# Reading mutations in a minibinder against a thioesterase-like domain

The target is a fluoroacetyl-CoA-specific thioesterase-like domain-containing protein from Vagococcus, possibly a single domain of it.

Target sequence: MKEFKKSYLPKESHSAKVMGSGTLNVLATPAVVAFAENCCERLLANELKEGQASVGTWIDMKHKRASKTESKVVVCATIIEQTPKGASFEFEVTCGDTVIATGQHKRAVIDVERFMANI

Starting design, a 67-residue minibinder: DNEWAELSTTVQGARLTVYLERVRVGGRTVSTLRTKMTTTRDLTPAERAEVRRAMEKLVPDIKRQLQ

Structure prediction before any mutation:
Amino acid sequence: MKEFKKSYLPKESHSAKVMGSGTLNVLATPAVVAFAENCCERLLANELKEGQASVGTWIDMKHKRASKTESKVVVCATIIEQTPKGASFEFEVTCGDTVIATGQHKRAVIDVERFMANI
Amino acid sequence: DNEWAELSTTVQGARLTVYLERVRVGGRTVSTLRTKMTTTRDLTPAERAEVRRAMEKLVPDIKRQLQ
Repeated sequence: MKEFKKSYLPKESHSAKVMGSGTLNVLATPAVVAFAENCCERLLANELKEGQASVGTWIDMKHKRASKTESKVVVCATIIEQTPKGASFEFEVTCGDTVIATGQHKRAVIDVERFMANI
Repeated sequence: DNEWAELSTTVQGARLTVYLERVRVGGRTVSTLRTKMTTTRDLTPAERAEVRRAMEKLVPDIKRQLQ
């Protein structure tokens, strides 16, 4: 079982106010989603061949607690299923000792050249 | 403040962990890489070779993280 943890330092641009997902200066839900997706993408990238990439197809996250934009968060991702065509993940996001989000994510593996030609 | 990543996997019952940290010191970035392996049993020579190969792959894997 492969587990990957990565730290993220949010910026003002990741606040709900700036991203437009709310009015408060707190870490935005879509920013946490982006961090979680990045962690999963980077974990899977190590398994791909030259000319391949992955694209997200589905993500489900519960944003359980608010956190400040200046507070570091850590995403912990685990691949729970993997085939040549894609992977599924579980993830947890923490701020300090507090779990602020949990979820699942799915990615499809694609040939970059073919994928870009058909969009 | 530091950026860090940690990649862990299990091979032949051994837990392999690679940790990479980047810290800014005086306007420069310093990278530290650490490896760890733990196991609860003796491994055969063939199993140890498999574990070594897996660790060797983890190092370049985690380095791509901080590009």

All structures and binding effects here come from computation, and only experiments could confirm them.

The binder's first strand lies alongside a target strand: binder Trp4, Glu6 and Ser8 form backbone hydrogen bonds with target Ser7, Lys5 and Glu3, respectively. Between them, binder Ala5 and Leu7 rest on target Phe4. The binder's helix supplies Gln65, which touches target Phe4 and Arg42, and Asp61, which touches target Asn46.

Each variant mutates the binder and is compared with the working design, the best so far.

## S8Q

Problem: What happens when Ser8, in the binder's first strand, becomes glutamine?

Solution: The modelled interface is about as good as before. Both residues bond to target Glu3 through the backbone, and the longer side chain adds no contact. The starting design stays.

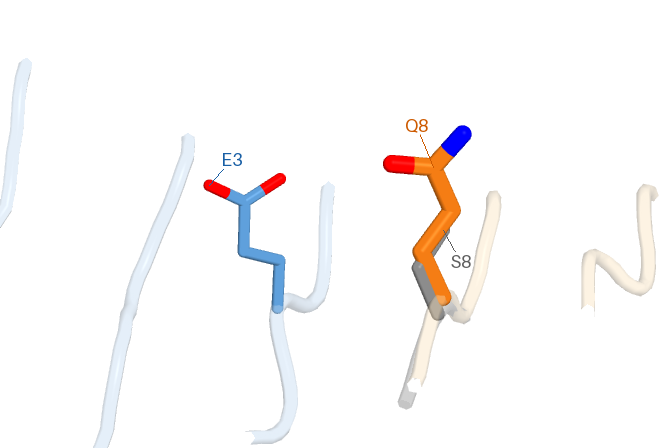
S8Q beside target Glu3, with the old side chain gray, the new one orange and target residues blue, as in all close-ups. Only one of the repeated predictions is pictured each time, with dashes for its possible hydrogen bonds; some don't hold up in repeat predictions, and the text doesn't count them.

## S8R

Problem: How does a positively charged arginine fare at the same position?

Solution: Predicted stability is essentially unchanged. Arg8 keeps the backbone bond and adds a salt bridge to target Glu3, while binder Gln65 gains hydrogen bonds to target Lys6 and Arg42. However, binder Arg15 loses its bridge to Glu3, and binder Glu6 its bridge to target Lys5. Gains and losses may cancel, and S8R is set aside.

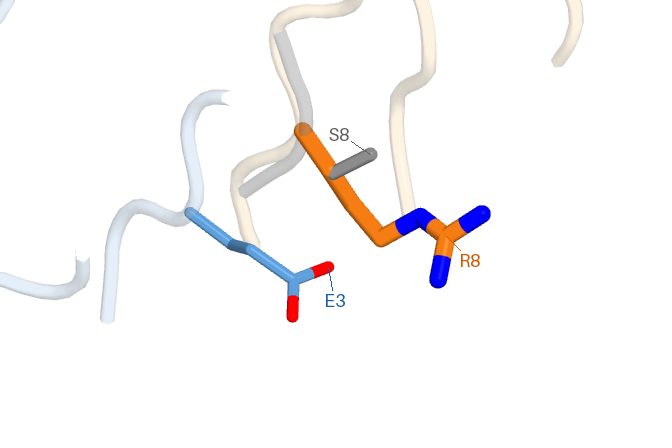
S8R with target Glu3.

## L7R

Problem: What follows from replacing the binder's strand residue Leu7 with arginine?

Solution: L7R is predicted to destabilize the complex and is dropped. Leucine packs against target Lys2 and Phe4, whereas the variant has no reliable placement. Arginine probably suits this spot poorly, bringing positive charge near a lysine and removing a compact hydrophobic partner for the ring.

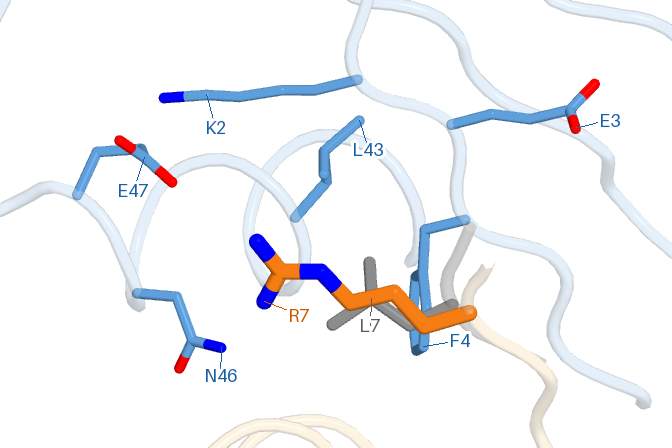
L7R among target Lys2, Glu3, Phe4, Leu43, Asn46 and Glu47.

## E6V

Problem: Binder Glu6 lies in the first strand. What does valine do there?

Solution: The modelled interface deteriorates sharply, so Glu6 stays. Glutamate makes backbone bonds and a salt bridge with target Lys5, despite the like-charged target Glu3 nearby. Valine offers no polar group to the lysine, but with the variant's position uncertain, the cause cannot be established.

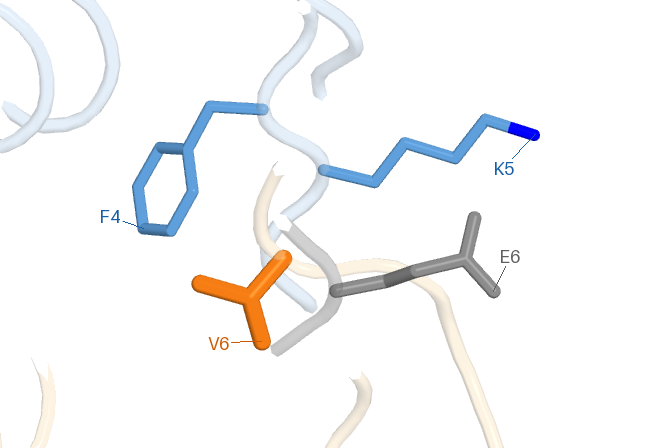
E6V laid onto the earlier design's pose, with target Phe4 and Lys5.

## R15M

Problem: What is the effect of methionine in place of Arg15, on the binder's second strand?

Solution: The mutation is expected neither to help nor to hurt. Arginine hydrogen-bonds to the backbone of target Met1 and forms a salt bridge with target Glu3. Methionine makes no lasting contact, and binder Leu7 also leaves target Lys2. These interactions appear dispensable, though the working design keeps Arg15.

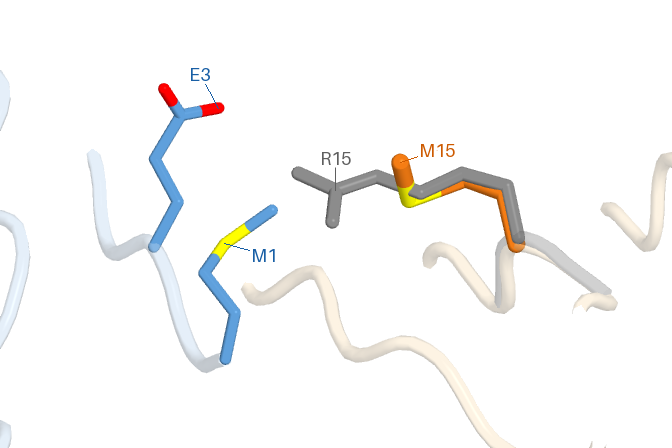
R15M with target Met1 and Glu3.

## T9Y

Problem: Thr9 in the binder's first strand becomes tyrosine. How does the complex respond?

Solution: T9Y is expected to hurt and is not kept. Threonine only grazes target Met1 and Lys2, yet the tyrosine variant cannot be placed with confidence. The large ring may be hard to accommodate, although the old contacts explain little.

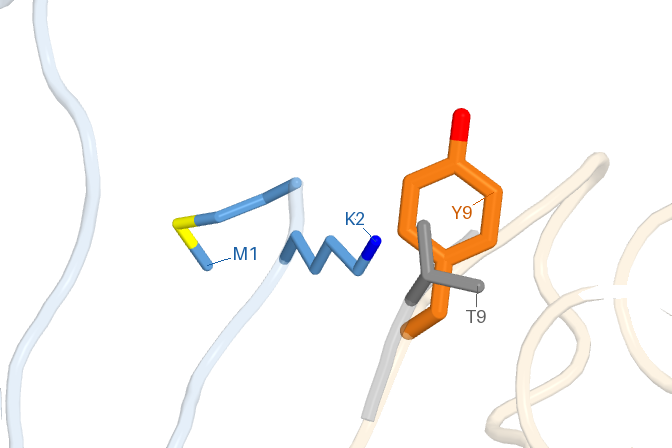
T9Y near target Met1 and Lys2.

## E6N

Problem: What does the neutral, polar asparagine do in place of binder Glu6?

Solution: It is predicted to destabilize the complex severely, and Glu6 again stays. No dependable binding arrangement replaces the one in which glutamate pairs with target Lys5. Asparagine's low preference for strands could contribute, but that would not account for valine, which favors them.

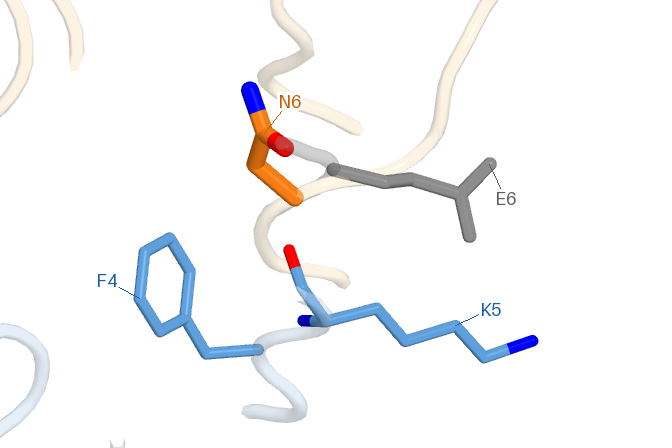
E6N superimposed on the earlier design's pose, with target Phe4 and Lys5.

## W4E

Problem: What happens if Trp4, early in the binder's first strand, becomes glutamate?

Solution: The modelled interface deteriorates, and the mutation is discarded. Tryptophan covers target Lys5, Ser7 and Val74 while its backbone bonds to Ser7. With glutamate, the binder's position becomes uncertain, plausibly because a small charged group cannot replace that broad packing surface.

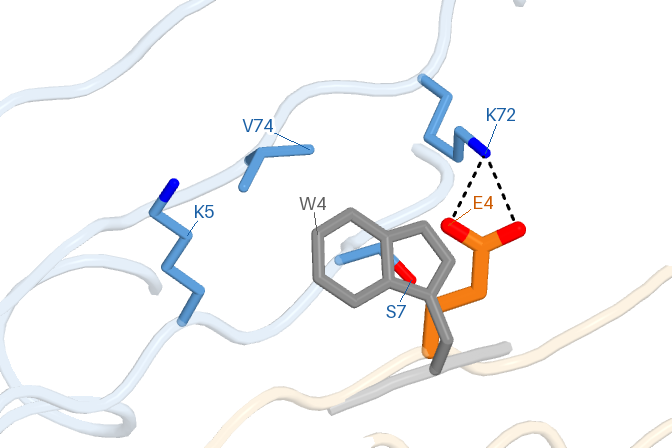
W4E with target Lys5, Ser7, Lys72 and Val74.

## D1G

Problem: How does glycine compare with Asp1, in the binder's opening loop?

Solution: The two are predicted to perform about equally. Aspartate rests on target Leu9, which glycine hardly reaches, and binder Asn2 loses a hydrogen bond to target Lys72. This tip seems to contribute little. Asp1 remains.

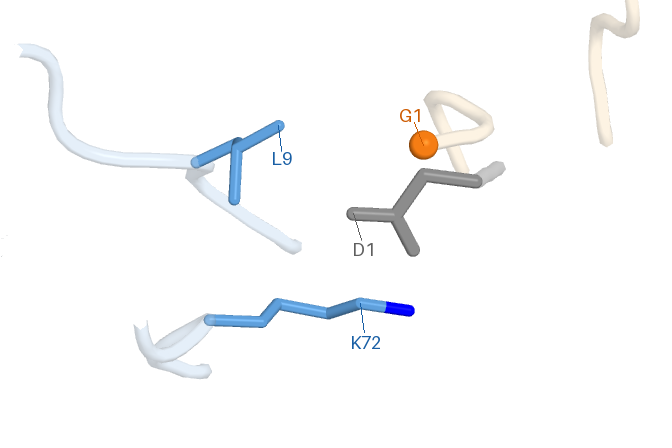
D1G near target Leu9 and Lys72.

## R64Y

Problem: In the binder's helix, Arg64 becomes tyrosine. What is the effect?

Solution: R64Y is expected to hurt badly and is dropped. Arginine only brushes target Arg42 and Asn46, but the variant finds no convincing fit. Such light contacts do not explain so large a loss; a rigid ring may fit poorly where a flexible chain can adjust.

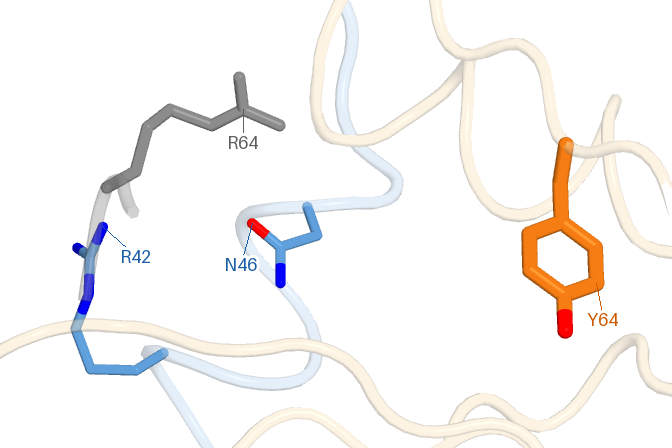
R64Y laid onto the earlier design's pose, with target Arg42 and Asn46.

## E6T

Problem: How does threonine fare in place of binder Glu6?

Solution: Predicted stability holds roughly level, so the working design stands. Thr6 keeps the backbone pairing with target Lys5. The salt bridge disappears, as do the like-charge encounter with target Glu3 and binder Trp4's packing on Lys5.

Loss of the bridge therefore cannot alone explain valine and asparagine. Perhaps this position needs both polarity and compatibility with a strand, which glutamate and threonine combine.

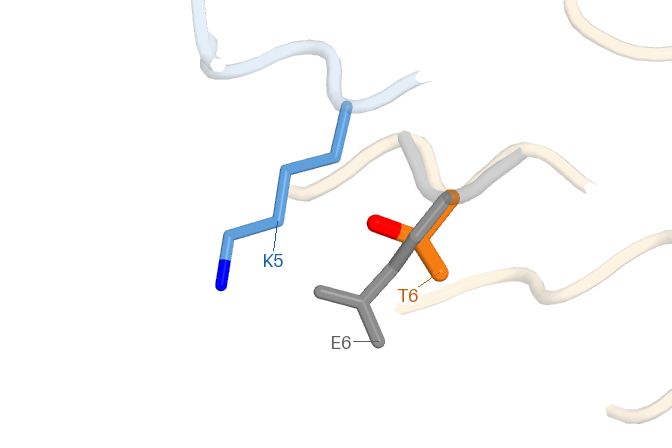
E6T beside target Lys5.

## W4L

Problem: What does a hydrophobic leucine do in place of binder Trp4?

Solution: W4L is predicted to destabilize the complex, so tryptophan stays. The backbone bonds to target Ser7 survive, but packing on Lys5, Ser7 and Val74 is lost. Binder Ser8 gains a hydrogen bond to target Glu3, while binder Glu6 loses its salt bridge and its closeness to Glu3, and binder Leu7 leaves target Lys2. Together with W4E, this suggests that the large ring matters beyond simple hydrophobicity.

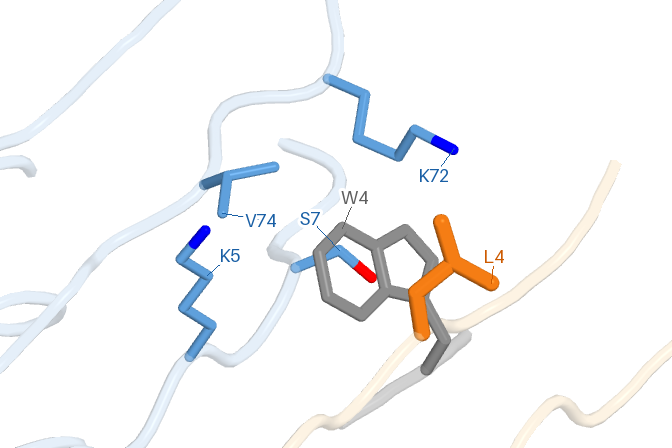
W4L with target Lys5, Ser7, Lys72 and Val74.

## A5G

Problem: What follows from changing Ala5, in the binder's first strand, to glycine?

Solution: The modelled interface improves, and A5G enters the working design. Alanine packs on target Phe4, whereas glycine only skims Phe4, Lys5 and Lys6. Binder Glu6 also no longer sits close to target Glu3. Removing the methyl group may let the strands settle more comfortably, but the contacts alone do not explain the gain.

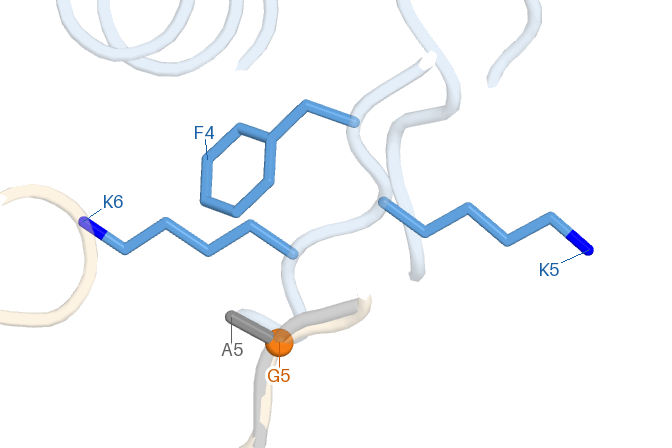
A5G with target Phe4, Lys5 and Lys6.

## E3D

Problem: With Gly5 in place, what does shortening the binder's strand residue Glu3 to aspartate do?

Solution: No real change in stability is predicted. Both acidic residues make only glancing contact with target Ser7, so their length seems unimportant. The binder keeps its glutamate.

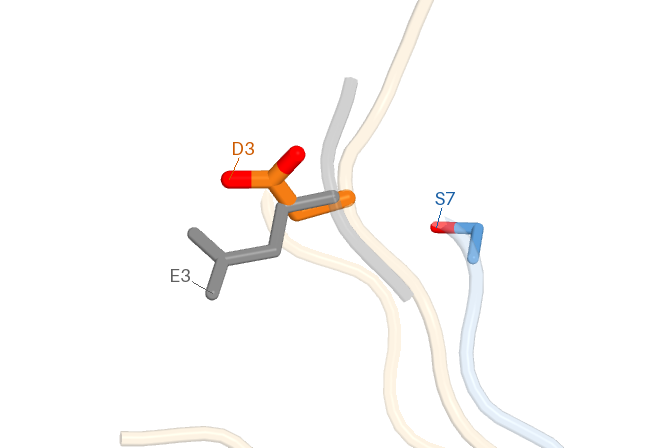
E3D near target Ser7.

## L66M

Problem: Leu66, near the end of the binder's helix, becomes methionine. How does the variant fare?

Solution: L66M is predicted to stabilize the complex and joins A5G in the working design. Leucine packs on target Lys6, while methionine reaches both Lys6 and Phe4. Its flexible, unbranched chain probably fits better against the aromatic ring. Binder Asp61 also gains a salt bridge to target Lys2.

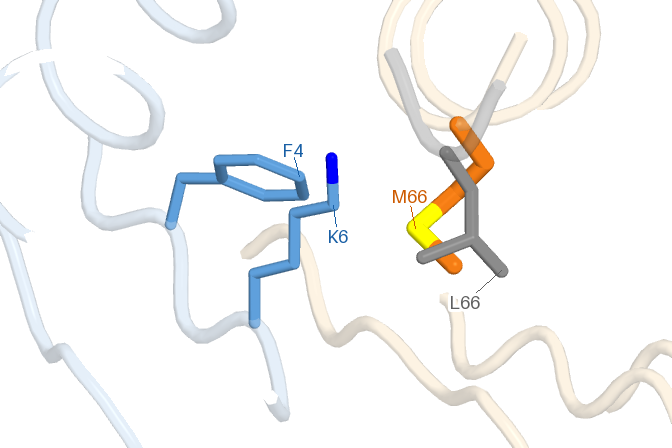
L66M with target Phe4 and Lys6.

## Q65S

Problem: What happens when the neighboring helix residue, binder Gln65, becomes serine?

Solution: The modelled interface improves greatly, and Q65S is carried forward. In the working design, glutamine packs on target Phe4, Arg42 and Asn46 and hydrogen-bonds with Arg42 and Leu43. Serine still packs on Phe4 and Arg42 and bonds to the Arg42 backbone, but gives up Leu43 and forms a hydrogen bond to Asn46.

Binder Arg64 now packs on target Ala45, while binder Leu7 leaves target Lys2. The shorter side chain may let the two helices sit closer while staying hydrogen-bonded.

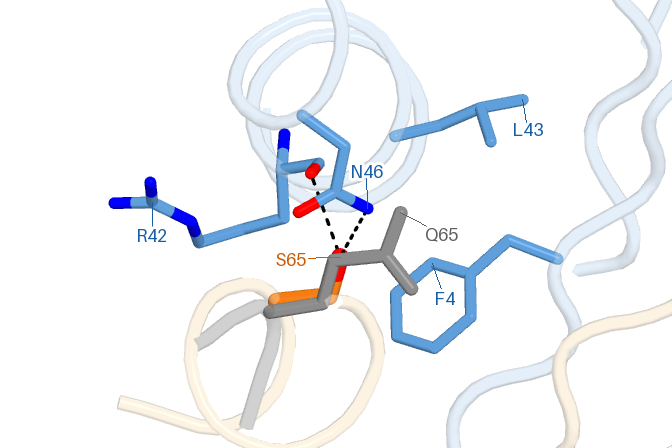
Q65S with target Phe4, Arg42, Leu43 and Asn46.

## S8V

Problem: On this updated design, what does valine do in place of binder Ser8?

Solution: The expected effect is neutral, and Ser8 stays. Backbone pairing with target Glu3 persists, and binder Thr9 and Thr10 gain hydrogen bonds to the backbone of target Met1. Binder Glu6 and Arg15 lose their salt bridges, however, and Glu6 comes near target Glu3 again. As with glutamine and arginine, the backbone appears to do the work here.

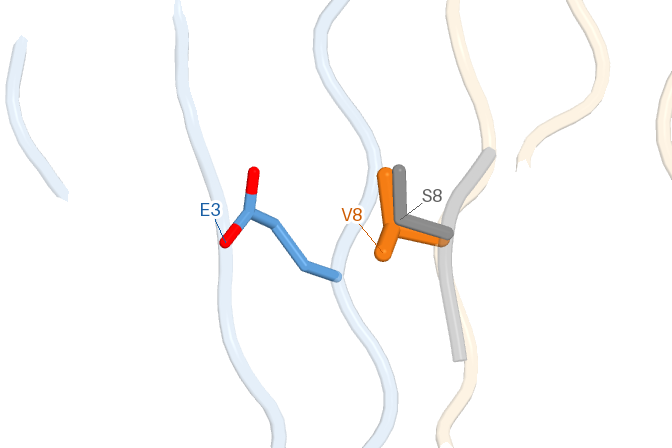
S8V beside target Glu3.

## What the target asks of a binder

The best design combines A5G, L66M and Q65S. Its interface is confidently modelled, and the complex is predicted to be far more stable than at the start.

Final sequence: DNEWGELSTTVQGARLTVYLERVRVGGRTVSTLRTKMTTTRDLTPAERAEVRRAMEKLVPDIKRSMQ

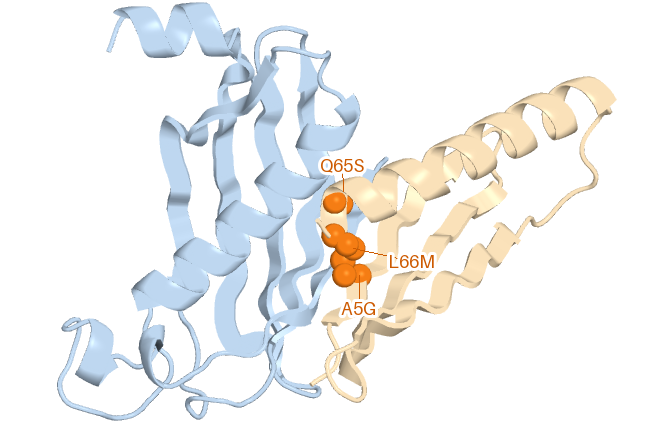
The whole final complex, with the target pale blue, the binder pale orange and side chains that differ from the start as orange spheres.

The predictions favor a binder strand that pairs through positions 4, 6 and 8 with target Ser7, Lys5 and Glu3. They prefer a large ring at 4, where tryptophan covers target Lys5, Ser7 and Val74, glycine at 5, glutamate or threonine at 6, and hydrophobic leucine at 7 against target Phe4. Position 8 accepts varied side chains, and the mutations tried at 1, 3 and 15 matter little.

On the binder's helix, they favor small, polar serine at 65, bonding to target Arg42 and Asn46, and flexible methionine at 66, against target Phe4 and Lys6. Beside these, binder Asp61 and Arg64 both engage target Asn46.

They argue against glutamate or leucine at 4, arginine at 7 and tyrosine at 9, and most strongly against valine or asparagine at 6 and tyrosine at 64. Overall, the modelled interface seems to depend more on backbone pairing and well-fitted side chains than on any single salt bridge.